The target is a coat protein from Leviviricetes.

Target sequence: MAFGATITITVNAVAQVLNRINQDAYGSEWLLRTTTEEYRCKIRHSSESNPKDVDPRLRGMDRHNVELTHTVFATATTPQIVRQAYSIYRVSPGDDMTAAKNFVDGFTSFIDGSSVQTDVLAWLS

Starting minibinder: SILALAEAVEDWIEREGERTAADALRKFRERAEREGGLETLAKVNKFMQSFVPTLALNQPELAAEMRREFQPALDESEREVRRMERRARHQ

All structures and binding effects here were predicted from modelled interfaces, and none was measured.

## Mutant 1: position 20

The first mutation was T to N at binder position 20, in helix 2. T20 lay against target I7 and hydrogen-bonded to the backbone of target T8. The mutant was predicted to bind less avidly than its parent, the starting design.

N20 kept the hydrogen bond but left I7, and binder R19 lost its bond to the target's A2 backbone. Threonine's methyl group probably suited the nonpolar I7 better than an amide did.

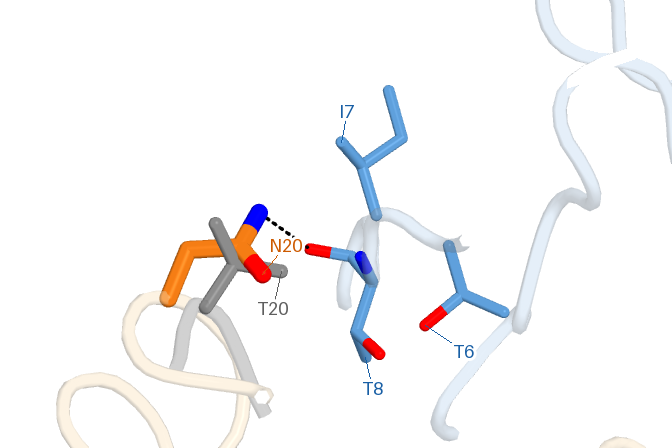
T to N at position 20 near target T6, I7 and T8, with the old side chain gray, the new one orange and target residues blue. Dashes in these pictures mark polar contacts in a single prediction; some don't hold up in repeat predictions, and the text doesn't count them.

## Mutant 2: position 20 again

Next the same threonine was changed, T to D at position 20. Set against the parent, its predicted binding was inferior.

D20 touched target T8 but lost both the backbone bond and the I7 contact, which may explain the drop. Binder R19 left target M1 and A2, and binder F47 shifted from target T8 to T10. The starting design remained the parent.

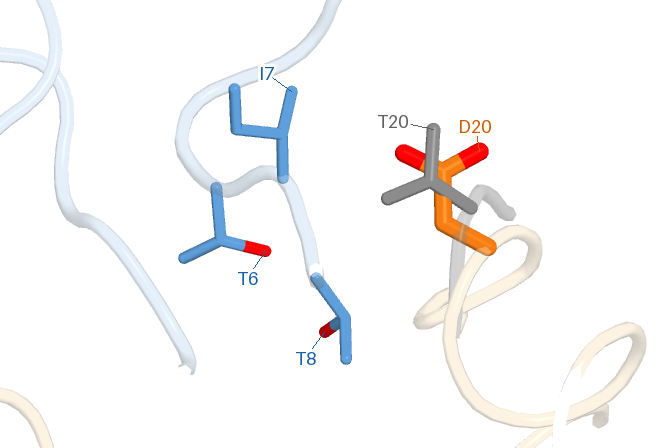
T to D at position 20, with target T6, I7 and T8.

## Mutant 3: positions 20, 51 and 54

This combined T to D at position 20 with two helix 3 mutations, F to Y at position 51 and T to S at position 54. F51 rested on target A15 and V17, while T54 bonded to the A15 backbone and touched Q16, V17 and L32. So, mutant versus parent: the mutant was predicted to bind tighter, and it became the new parent.

D20 now made threonine's old contacts, and Y51 kept phenylalanine's. S54 touched target V17 and bonded to its backbone, binder L57 reached target L32, and binder R19 again let go. Since D20 alone had been unfavorable, the helix 3 changes probably mattered, perhaps by letting the helix settle differently, but neither was isolated.

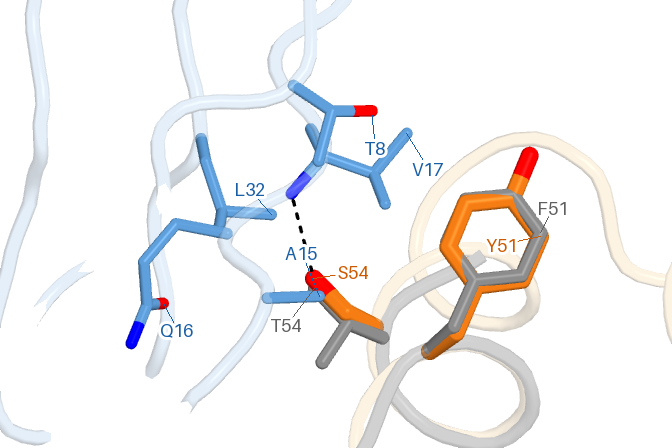
T to S at position 54 and F to Y at position 51, with target T8, A15, Q16, V17 and L32.

## Mutant 4: positions 28, 46 and 47

The mutations were F to I at position 28, K to W at position 46 and F to S at position 47. F28 covered target T10 and A13. K46 bonded to the target's N12 backbone and lay along A13 and V14. F47 touched target T8 and A15 and shared a backbone hydrogen bond with A13. The predicted binding outlook was strongly negative.

No reliable bound arrangement emerged. Removing two rings while adding a bulky one nearby plausibly spoiled the fit around target A13.

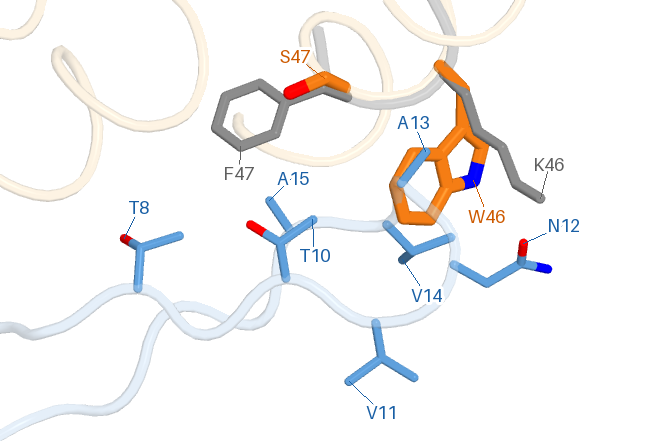
K to W at position 46 and F to S at position 47, overlaid on the parent's pose, with target T8 and T10 through A15.

## Mutant 5: position 46

Here the only mutation was K to M at position 46, the lysine beside the target's N12–V14 turn. With it, predicted binding weakened sharply.

The binder had no dependable placement. Methionine retains a long, flexible chain but lacks the charged amino group, suggesting that lysine's charge or its bond to the target's N12 backbone was important.

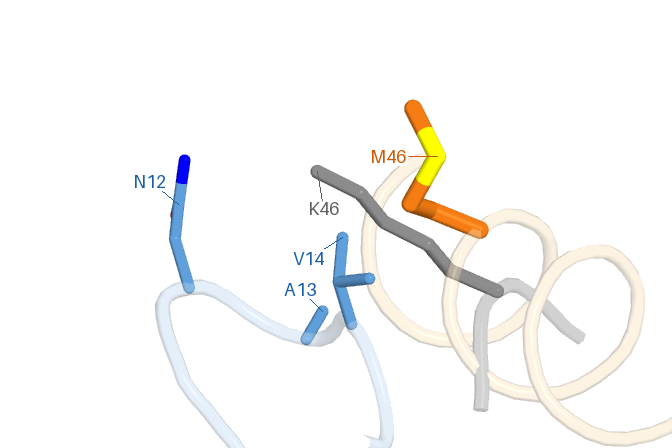
K to M at position 46, with target N12, A13 and V14.

## Mutant 6: positions 18, 21 and 47

This mutant carried E to F at position 18, A to K at position 21 and F to L at position 47. E18, in a loop, hydrogen-bonded to target T6. A21 sat against target T8, as did F47, which also reached A13 and A15. The computed verdict was highly detrimental.

The complex could not be modelled with confidence. Lysine might have crowded T8, or leucine might have underfilled the ring's space, but the effects could not be separated.

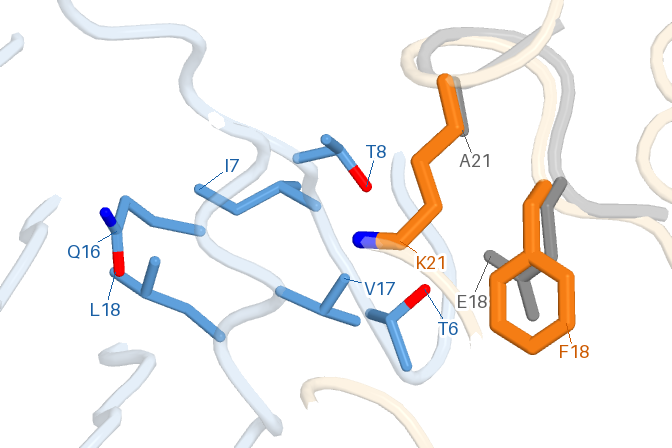
E to F at position 18 and A to K at position 21, overlaid on the parent's pose, with target T6–T8 and Q16–L18.

## Mutant 7: position 18

E to F at position 18 was then tried alone, replacing the hydrogen-bond partner of target T6. The mutant was expected to bind more avidly than the parent, and it took over that role.

F18 leaned on target T6. Binder Y51 gained target T8, and binder Q59 touched target T6 and bonded to N19. Removing a charge may have let this end of the interface close up. The result also pointed to position 21, position 47 or the combination as the trouble in mutant 6.

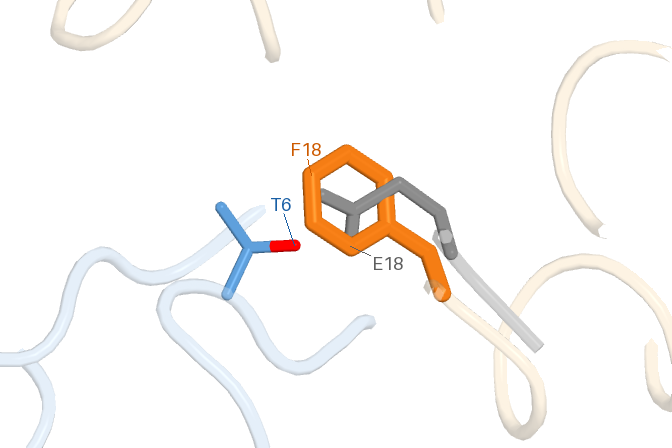
E to F at position 18, with target T6.

## Mutant 8: positions 18, 28 and 55

The changes were F to L at position 18, F to N at position 28 and L to V at position 55. F18 touched target T6, F28 covered T10 and A13, and L55 only grazed T6 and V17. Compared with the parent, predicted binding was far inferior.

No trustworthy complex resulted. Putting a small polar residue in place of F28 was a plausible cause, though it was not tested alone.

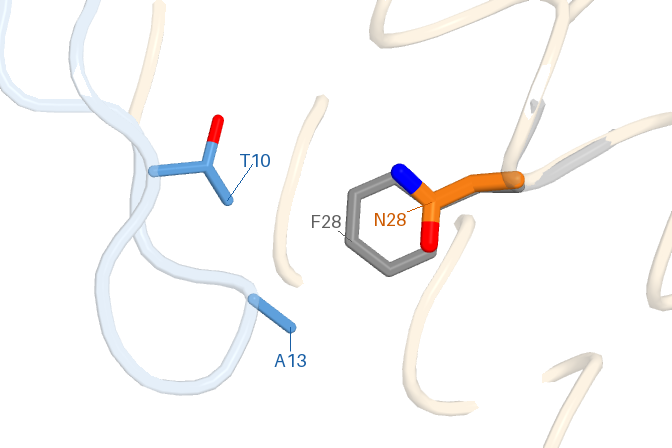
F to N at position 28, overlaid on the parent's pose, with target T10 and A13.

## Mutant 9: position 47

The mutation was F to R at position 47, whose ring now spanned target T8, T10 and A15 while its backbone bonded to A13. Mutant versus parent, then: the mutant was predicted to bind much more weakly.

Its placement was uncertain. Arginine could in principle keep the backbone bond, so the likely problem was replacing a ring with a charge on this small, uncharged patch.

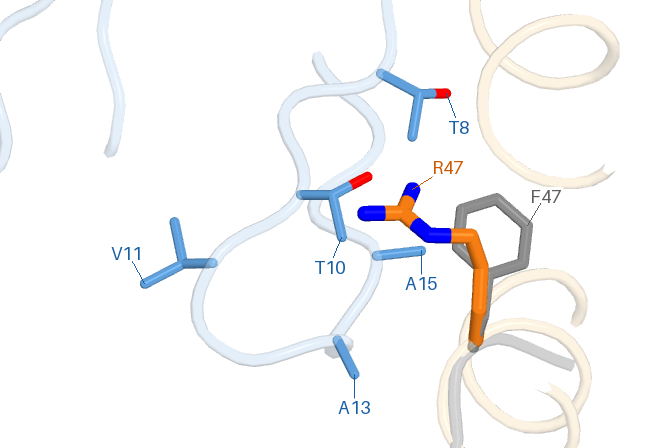
F to R at position 47, overlaid on the parent's pose, with target T8, T10, V11, A13 and A15.

## Mutant 10: positions 46, 47 and 58

This joined K to L at position 46, F to Y at position 47 and N to Q at position 58. K46 held the target's N12–V14 turn, F47 lay beside it, and N58 touched target N19. The modelled outlook for binding was very poor.

No convincing pose appeared. Leucine, like methionine, lacks the amino group, and that could have been enough, so the other two mutations could not be judged.

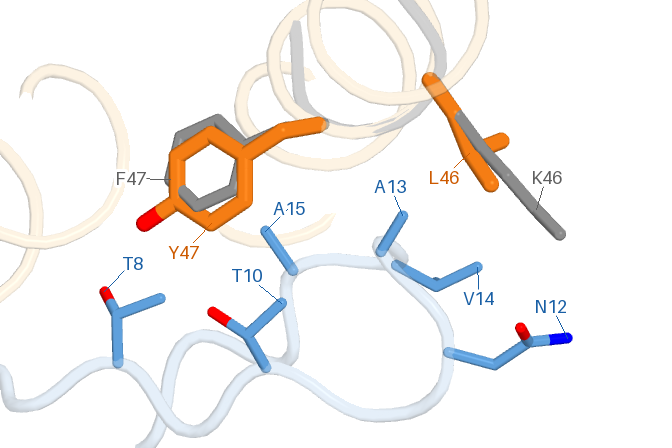
F to Y at position 47 and K to L at position 46, overlaid on the parent's pose, with target T8, T10 and N12–A15.

## Mutant 11: positions 51, 54 and 59

The mutations were Y to F at position 51, S to W at position 54 and Q to L at position 59. Y51 covered target T8, A15 and V17, S54 bonded to the V17 backbone, and Q59 touched T6 and bonded to N19. With these, predicted binding fell steeply.

The binder found no well-defined position. F51 had been tolerated in the starting design, so tryptophan's bulk or the loss of glutamine's hydrogen bond seemed likelier causes.

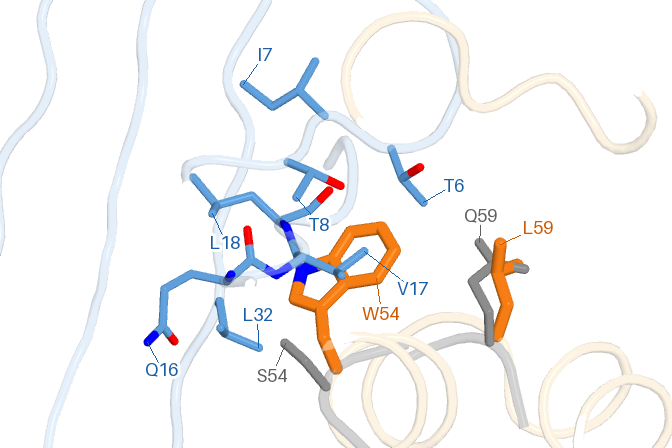
S to W at position 54 and Q to L at position 59, overlaid on the parent's pose, with target T6–T8, Q16–L18 and L32.

## Mutant 12: positions 28, 43 and 54

Next came F to G at position 28, K to L at position 43 and S to N at position 54. F28 and K43 both touched target A13, and S54 met target V17. The predicted verdict was severely detrimental.

Again the pose was unreliable. Glycine removes the side chain and tends to destabilize helices, making position 28 a suspect, though not the only one.

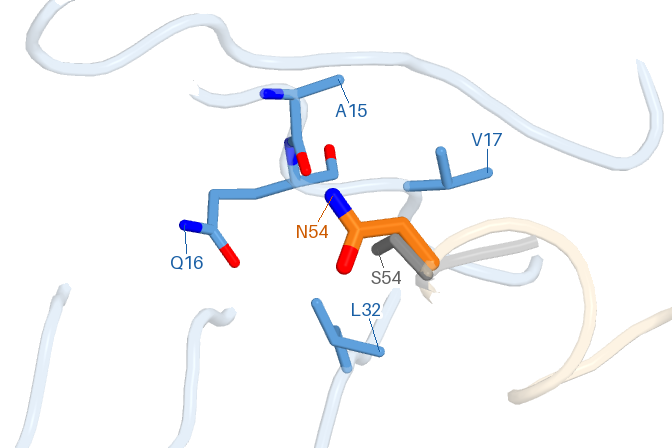
S to N at position 54, overlaid on the parent's pose, with target A15, Q16, V17 and L32.

## Mutant 13: position 18

F to M at position 18 replaced the ring resting on target T6. The mutant was expected to bind about as well as the parent, which was retained.

M18 only brushed T6. Close packing by a ring therefore looked dispensable, and the earlier gain may have come mainly from exchanging glutamate for something nonpolar.

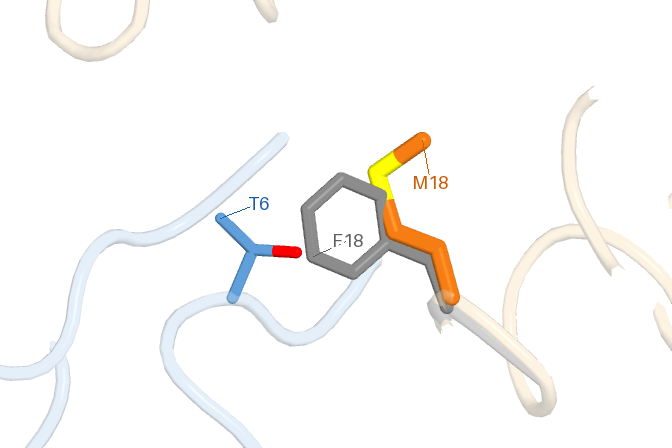
F to M at position 18, with target T6.

## Mutant 14: positions 18, 50 and 51

This carried F to E at position 18, S to W at position 50 and Y to I at position 51. F18 touched target T6, S50 nestled against V14 and A15 and bonded to the A15 backbone, and Y51 spanned T8, A15 and V17. Against the parent, computed binding was much worse.

No credible complex formed. E18 had allowed one before, which suggested crowding at position 50 or loss of the ring at 51.

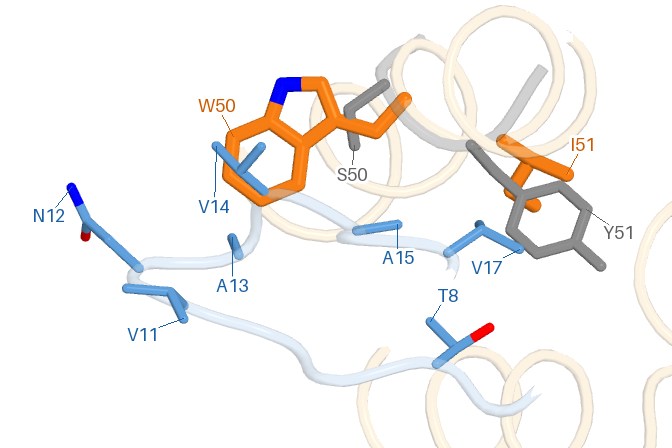
S to W at position 50 and Y to I at position 51, overlaid on the parent's pose, with target T8, V11–A15 and V17.

## Mutant 15: position 50

S to M at position 50 changed only the serine bonded to the target's A15 backbone. So, relative to the parent, the mutant was predicted to bind far more weakly.

It had no secure pose either. Methionine, like tryptophan, is larger and has no hydroxyl, so this spot probably needed a small hydrogen-bonding residue.

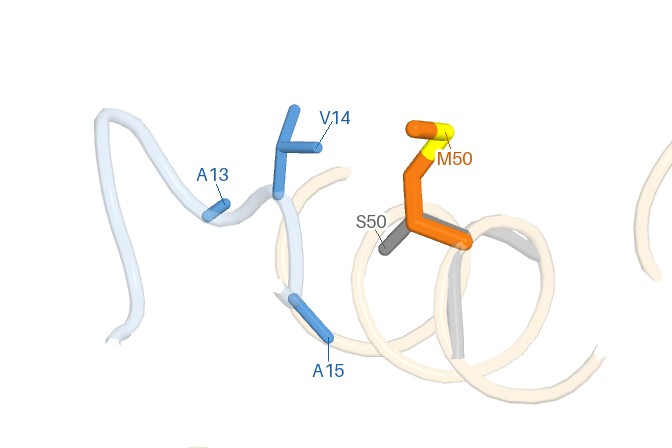
S to M at position 50, with target A13, V14 and A15.

## Mutant 16: positions 21, 51 and 57

The mutations were A to M at position 21, Y to M at position 51 and L to K at position 57. A21 touched target T8, Y51 covered T8, A15 and V17, and L57 met L32. The predicted outlook was strongly negative.

M21 still touched target T8, and K57 reached target L32 and T34, but M51 made no consistent contact. Binder S54 left target V17, and binder F47 traded target T8 for side contact with A13. New contacts from binder D20 to target T8 and binder N58 to target N19 did not compensate. Losing the ring at 51 may have loosened helix 3, though this was not isolated.

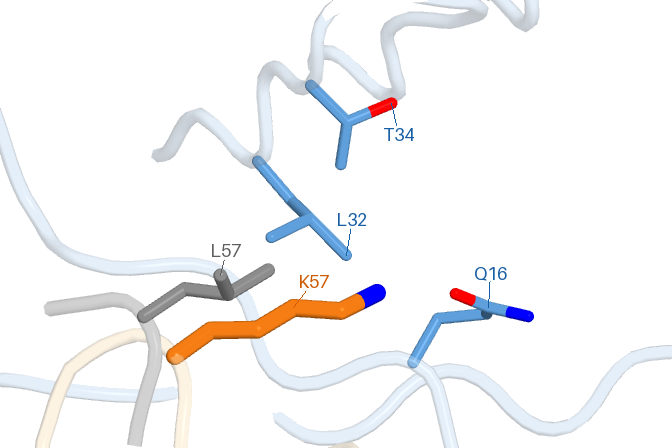
L to K at position 57, with target Q16, L32 and T34.

## The resulting design

Mutant 7 was the best overall and was predicted to bind far better than the start, with a confidently modelled interface. It carried E to F at position 18, T to D at position 20, F to Y at position 51 and T to S at position 54.

Final sequence: SILALAEAVEDWIEREGFRDAADALRKFRERAEREGGLETLAKVNKFMQSYVPSLALNQPELAAEMRREFQPALDESEREVRRMERRARHQ

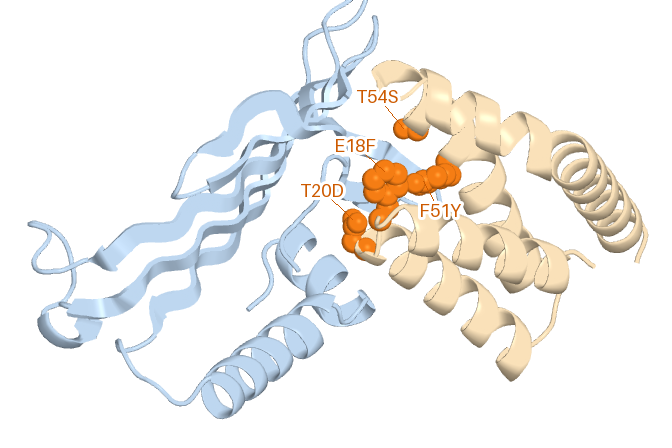
The whole final complex, with the target pale blue, the binder pale orange and side chains that differ from the start as orange spheres.

## What this target wants

The predictions favored a binder that covered the target's T6–N19 strands and turn with aromatic rings while hydrogen-bonding to their backbone. Single mutations gave the clearest support to binder K46 at the N12 turn, F47 over T8, T10 and A15, and a small, polar S50 at A15.

Combined mutations suggested, less firmly, keeping rings at binder positions 28 and 51 and a small hydroxyl residue at 54 beside target V17. Position 18 favored nonpolar F or M. Position 20 did best when it both touched target I7 and bonded to the T8 backbone, which aspartate managed only once Y51 and S54 were present.

The predictions argued against removing the amino group at 46, putting a charge at 47, adding bulk at 50 and probably 54, or stripping the rings from the middle of the interface.